# Mutations in an antibody Fv against a DUF3126 domain-containing protein

Target, a DUF3126 domain-containing protein: MNTADMKRIETHLKRTFNTGGIVVKPRPKVTDSAEVYVGDEFIGVVFDDEDEDGSFMFEMAILAEDLPAD

Starting Fv, with heavy (HC) and light (LC) chains each numbered sequentially: VH: QVQLQESGPGLVKPSETLSVTCTVSGGSISRIMYLWGWIRQPPGKGLEWIGSIDYSEDPNYNPSLKSRVTISVDTSKNQFSLKLSSVTAADTAVYYCARISRRWRAPSGGGGGGEISHWGQGTLVTVSS VL: DIQMTQSPSTLSASVGDSVTITCRASQSISNRLAWYQQKPGKAPKLLIYKASTLHSGVPSRFSGSGSGTEFTLTISSLQPDDFATYYCQQYYSLPLTFGQGTKLEIK

All structures and binding effects described here were computed, and none were measured.

## Step 1: HC D58→Y and HC R102→Q

HC D58→Y with HC R102→Q was strongly disfavored by the calculation. In the parent, HC D58 formed a salt bridge with target R27, while HC R102 paired with target E35 and rested against target F42. The variant could not be placed reliably on the target. Losing complementary charges was a plausible cause, although the two mutations were not separated.

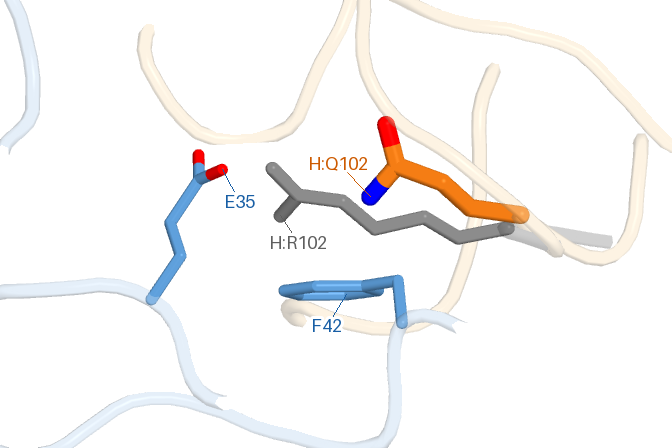
HC R102→Q near target E35 and F42, with the old side chain gray, the new one orange and target residues blue. In every panel, a dashed line is a polar contact in that particular model; the discussion ignores those that don't recur across predictions.

## Step 2: HC R105→D and HC S108→N

The predicted effect of HC R105→D with HC S108→N was negative. HC R105 had lain along target K25 and Y37, hydrogen-bonded to the P26 backbone and formed a salt bridge with E35, whereas HC S108 only grazed target P28. No dependable complex emerged. A short, acidic aspartate would probably lack the arginine's reach and repel target E35.

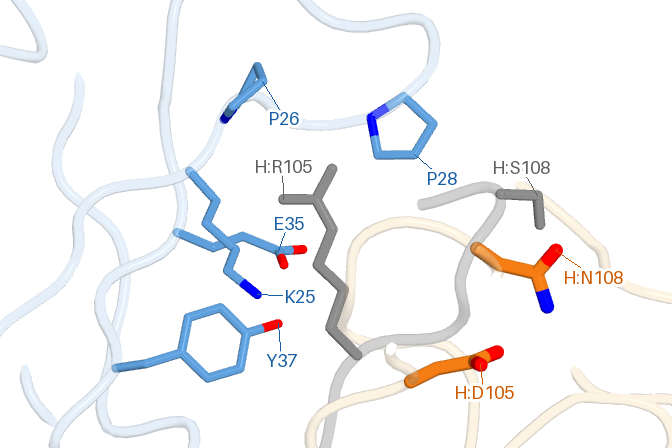
HC R105→D and S108→N with target K25, P26, P28, E35 and Y37.

## Step 3: HC E57→V and LC H55→I

HC E57→V and LC H55→I were together predicted to be advantageous, and the variant became the parent. HC position 57 made no stable target contact before or after, while LC I55 gained a faint contact with target E65. Elsewhere, HC I32 and Y55 lost their packing against target F47, and HC D54 lost its salt bridge to target R27. These contacts did not explain the gain.

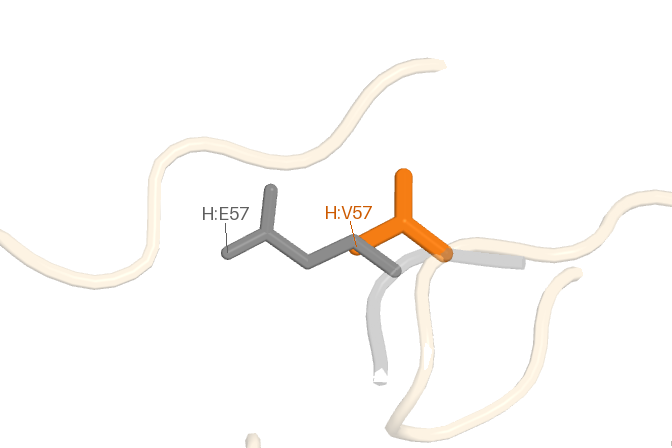
HC E57→V, with no target residue close enough to be drawn.

## Step 4: HC W104→F and HC S108→D

Combining HC W104→F with HC S108→D was predicted to be tolerated, without benefit, and the parent was kept. The tryptophan had brushed target Y37, D40 and F42; phenylalanine reached only the first two. HC position 108 stayed at the fringe of target P28. HC I32 regained target F47 and HC D54 regained target R27, but the like-charged HC R102 also approached R27.

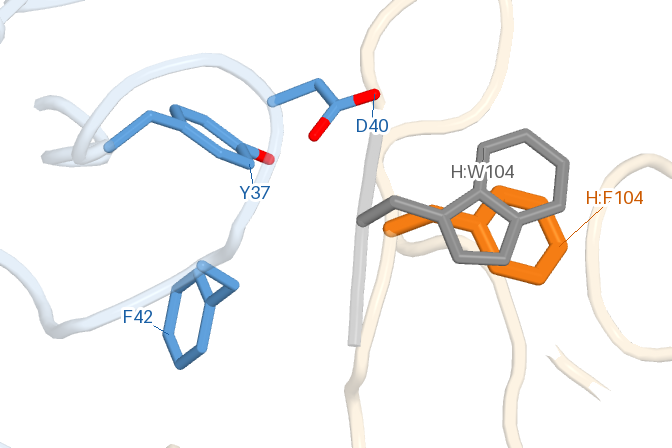
HC W104→F beside target Y37, D40 and F42.

## Step 5: HC W104→F

On its own, HC W104→F was expected neither to help nor to hurt, and it was not adopted. The smaller ring again skimmed target Y37 and D40, and the same contacts of HC I32 and D54 returned. The full bulk of tryptophan appeared unnecessary at such a loosely engaged position.

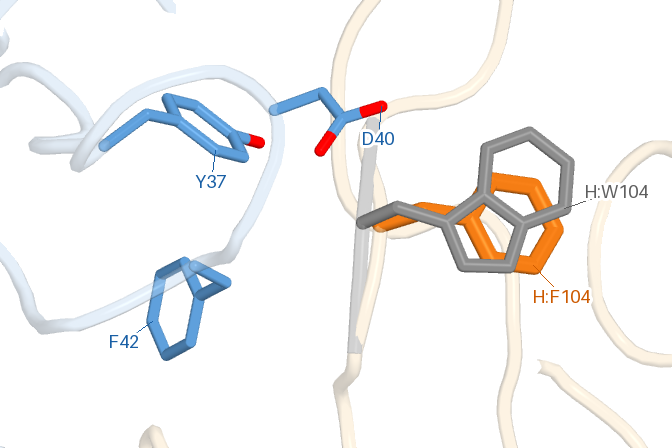
HC W104→F and the neighboring target residues Y37, D40 and F42.

## Step 6: HC D54→L and HC W104→G

With HC D54→L and HC W104→G, the Fv was far less likely to bind, by the model. HC D54 had been close to the like-charged target E35, and HC W104 made only light contacts, yet the variant had no credible binding position. Glycine may have loosened CDR-H3, or leucine may have been unsuited to the charged surroundings of target R27 and E35.

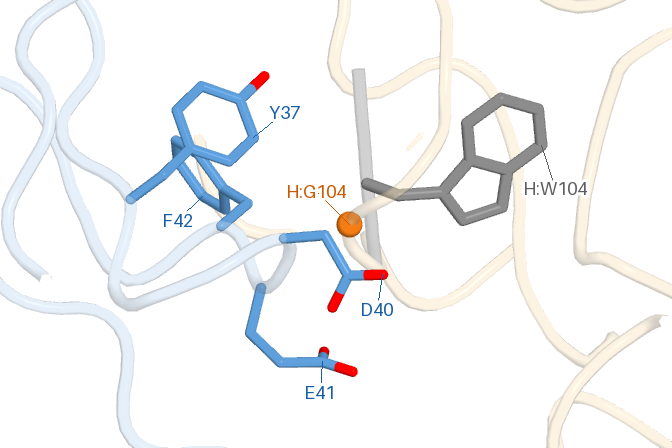
HC W104→G with target Y37, D40, E41 and F42.

## Step 7: HC Y55→M and LC Y49→F

The calculation was indifferent to HC Y55→M with LC Y49→F, so the parent stood. HC Y55 had hydrogen-bonded to target R27 and leaned on R27 and V45, while methionine found no lasting partner. In the framework, LC F49 still lay against target E65 but lacked the tyrosine's hydrogen bonds to the E65 backbone and to D66. Neither tyrosine hydroxyl seemed essential.

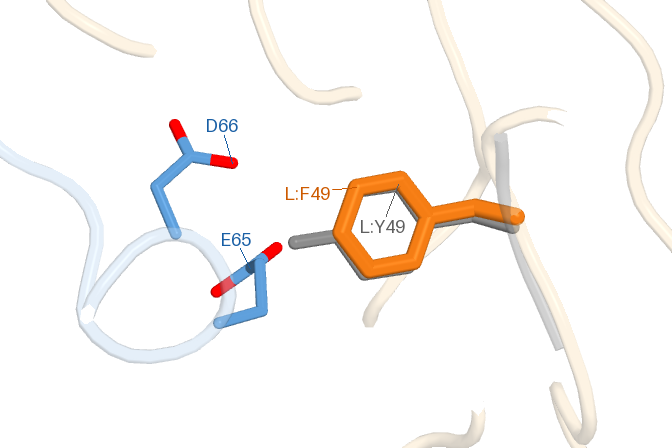
LC Y49→F beside target E65 and D66.

## Step 8: HC Y55→N and HC R103→L

HC Y55→N with HC R103→L was predicted to be severely damaging. HC R103 had joined its backbone to that of target F42 by hydrogen bonding and formed salt bridges with target E65 and D66. The variant's placement was unreliable. Since step 7 had tolerated losing the contacts of HC Y55, an uncharged leucine facing these acids was the likelier cause.

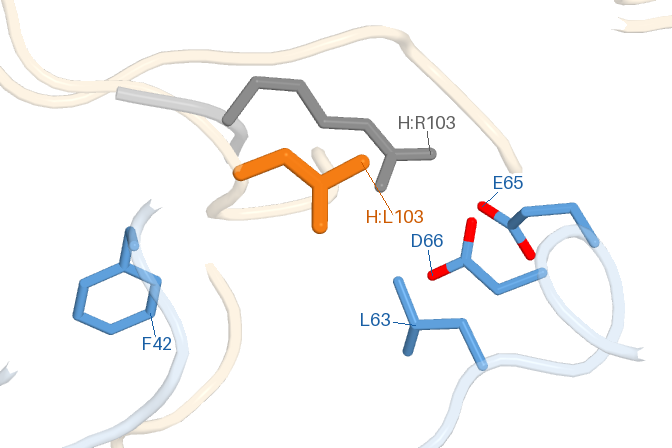
HC R103→L with target F42, L63, E65 and D66.

## Step 9: HC W104→F and HC E115→D

HC W104→F with HC E115→D was favored by the calculation, and both were carried forward. HC F104 again made glancing contact with target Y37 and D40. Because that mutation alone had been neutral in step 5, the gain pointed to HC D115 or to the combination. The shorter acid may have eased repulsion from target E65, although it remained close to it.

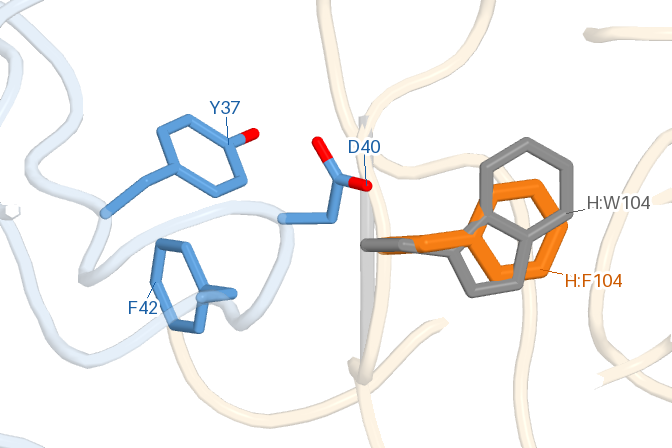
HC W104→F next to target Y37, D40 and F42.

## Step 10: HC R31→L and HC R105→V

HC R31→L and HC R105→V were jointly expected to hurt. Leucine gave up a marginal contact with target E59. Valine kept the packing against target Y37 but lost K25, the P26 backbone hydrogen bond and the E35 salt bridge. A new contact between HC M33 and target A61 did not compensate. As in step 2, the arginine's length and charge seemed to matter.

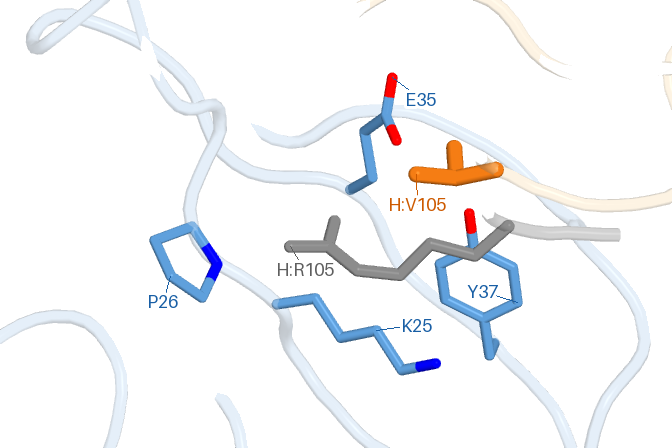
HC R105→V with target K25, P26, E35 and Y37.

## Step 11: HC I32→L and HC R103→K

For HC I32→L with HC R103→K, the predicted effect was negative. Leucine kept contact with target V45 and exchanged E59 for R27 and F47. Lysine preserved the backbone bond to target F42 and the salt bridges with E65 and D66. HC R31 also gained a salt bridge to target E59, and HC M33 reached target A61, so the contacts offered no clear reason for the decline.

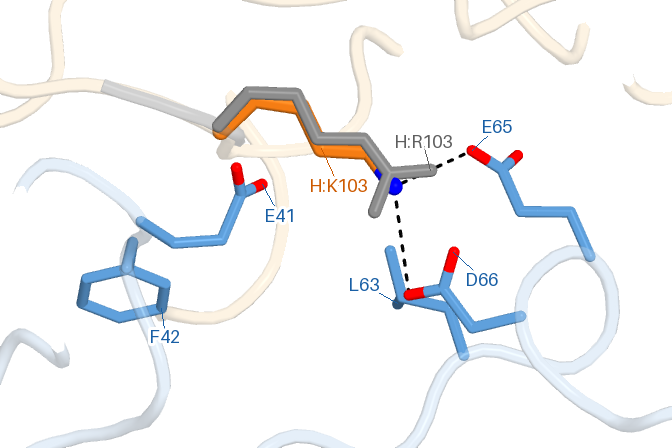
HC R103→K with target E41, F42, L63, E65 and D66.

## Step 12: HC G110→N and LC Y49→N

The calculation disfavored HC G110→N with LC Y49→N. HC G110 had loosely bordered target P28, E35 and Y37; asparagine settled against P28 alone. LC N49 only grazed target E65 and D66, losing the tyrosine's packing and hydrogen bonds. Among other shifts, LC R32 lost its salt bridge to target E41. Comparison with step 7 suggested that the ring at LC position 49 mattered, although replacing a flexible glycine could also have been costly.

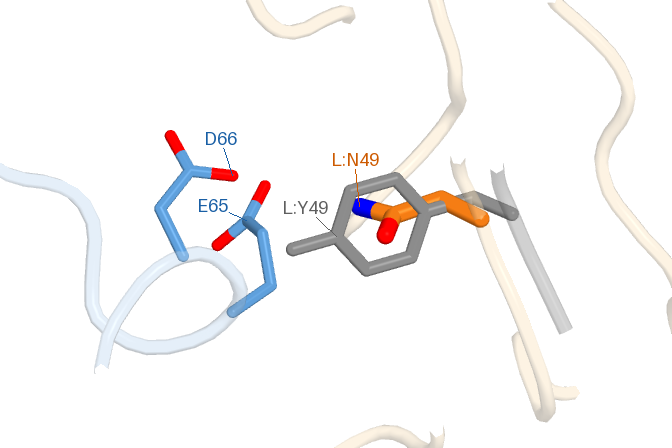
LC Y49→N beside target E65 and D66.

## Step 13: HC D54→E and HC R105→L

HC D54→E with HC R105→L was expected to hurt considerably. Glutamate maintained the salt bridge that HC D54 made to target R27 in this parent. Leucine, like valine earlier, retained only target Y37, which again suggested that hydrophobic contact could not replace the arginine's polar bonds. HC I32 also lost target E59. The contacts did not show why the penalty exceeded that of step 10.

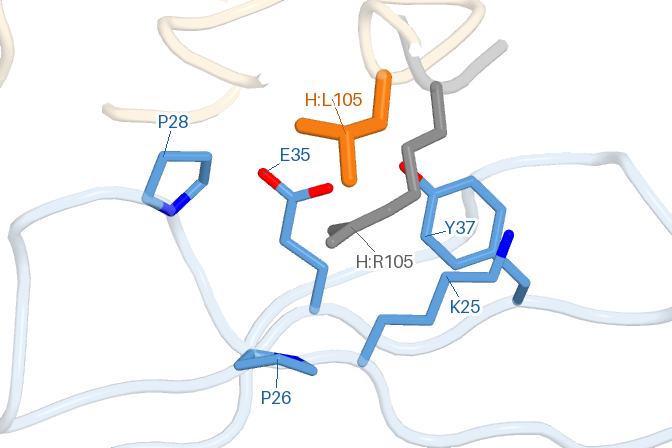
HC R105→L with target K25, P26, P28, E35 and Y37.

## Step 14: HC Y55→E

HC Y55→E made the Fv more likely to bind, by the model, and was incorporated into the parent. The tyrosine no longer held any consistent target contact at this stage, whereas glutamate formed a salt bridge with target R27. This added charge pairing probably explained the gain, even though the like-charged HC R102 also came near R27.

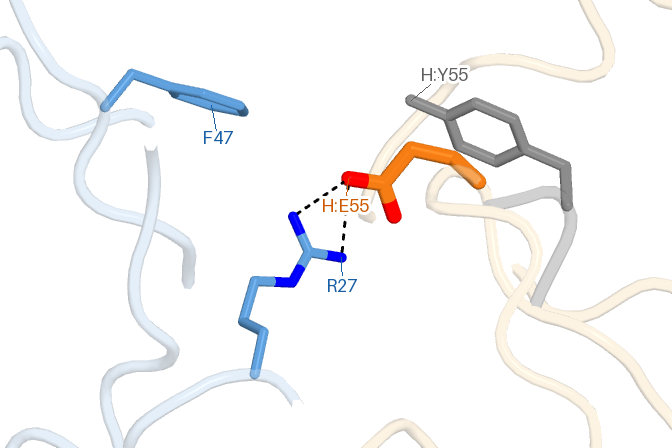
HC Y55→E with target R27 and F47.

## Step 15: HC F104→Y and HC S117→L

HC F104→Y with HC S117→L was predicted to be damaging. Tyrosine made the same light contacts as phenylalanine, with target Y37, D40 and F42. Leucine pressed against target E65, which serine had only skirted, and LC Y49 lost its hydrogen bond to the target D66 backbone. A bulky nonpolar group may have disturbed this acidic patch, but it was not tested alone.

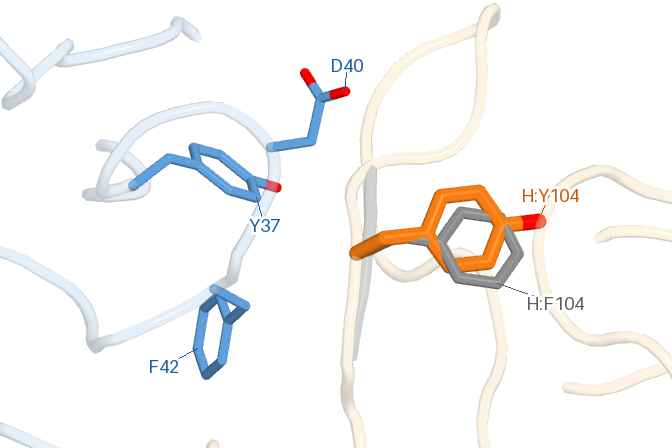
HC F104→Y beside target Y37, D40 and F42.

## Step 16: HC Y34→G and HC R103→Y

The predicted effect of HC Y34→G with HC R103→Y was strongly negative, and no trustworthy complex was obtained. Glycine removed the ring that had covered target L63, and tyrosine removed the charge that had paired with target E65 and D66. Either loss could have been responsible.

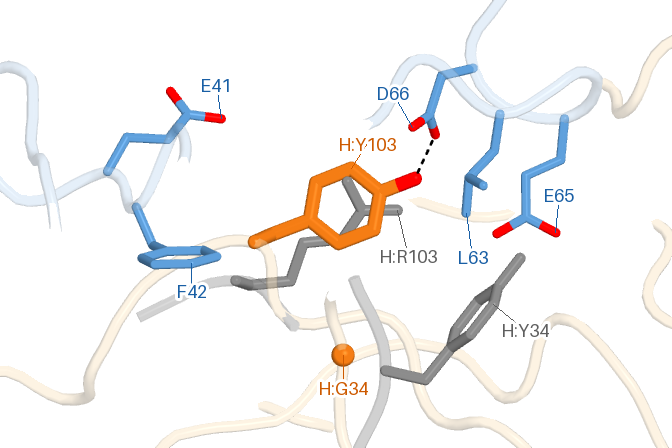
HC R103→Y and Y34→G with target E41, F42, L63, E65 and D66.

## Step 17: HC R103→E

HC R103→E alone was heavily disfavored by the calculation. The arginine's salt bridges to target E65 and D66 were no longer possible, and the variant had no convincing position on the target. An acid facing these acids would be expected to repel them, consistent with the need for positive charge suggested by steps 8 and 16.

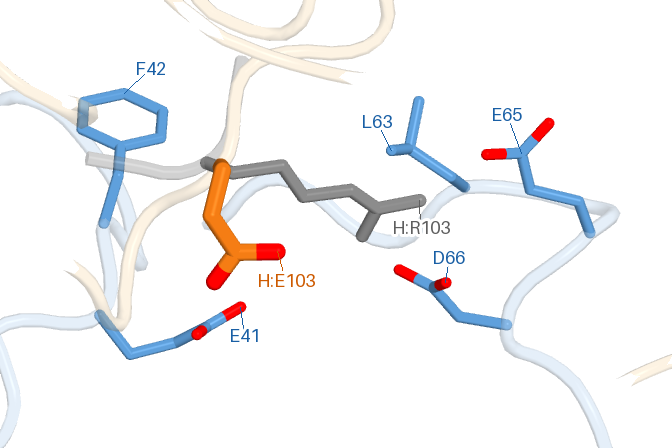
HC R103→E laid onto the parent's pose, with target E41, F42, L63, E65 and D66.

## The final design and the target's preferences

The best design was that of step 14, which carried HC Y55→E, E57→V, W104→F and E115→D, together with LC H55→I. It was strongly favored over the starting Fv by the calculation, and its interface was modelled with confidence.

Final sequence: VH: QVQLQESGPGLVKPSETLSVTCTVSGGSISRIMYLWGWIRQPPGKGLEWIGSIDESVDPNYNPSLKSRVTISVDTSKNQFSLKLSSVTAADTAVYYCARISRRFRAPSGGGGGGDISHWGQGTLVTVSS VL: DIQMTQSPSTLSASVGDSVTITCRASQSISNRLAWYQQKPGKAPKLLIYKASTLISGVPSRFSGSGSGTEFTLTISSLQPDDFATYYCQQYYSLPLTFGQGTKLEIK

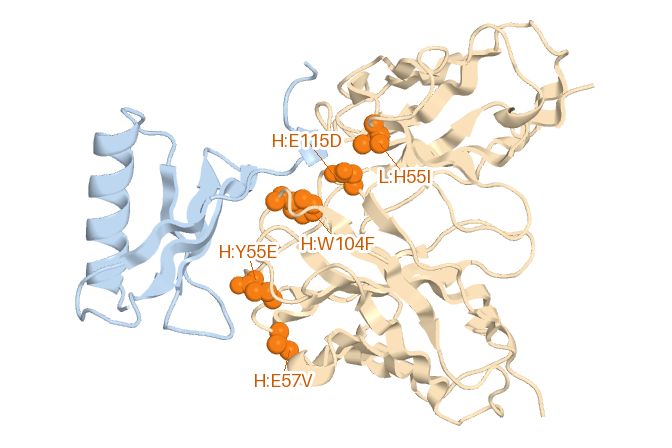
The final complex, with the target pale blue, the binder pale orange and side chains that differ from the start as orange spheres.

The predictions favored charge matching across this target. Arginine suited HC 103, facing target E65 and D66 while its backbone bonded to F42, and HC 105, reaching target E35 and the P26 backbone. HC R102 also paired with target E35, and LC R32 with target D40 and E41. Target R27 called for the opposite charge, supplied by HC D54 and E55.

Around these pairs, the favored design placed hydrophobic HC I32 against target V45 and F47, and HC M33 and Y34 against target L63. An aromatic ring at LC 49 and isoleucine at LC 55 lay against target E65, with the shorter acid, aspartate, preferred at nearby HC 115. A ring at HC 104 appeared sufficient without being tryptophan.

The clearest thing to avoid was an acid at HC 103. On evidence from paired mutations, the predictions also weighed against other replacements of HC R102, R103 or R105, against removing the rings at HC 34, HC 104 or LC 49, and against added bulk at HC 117.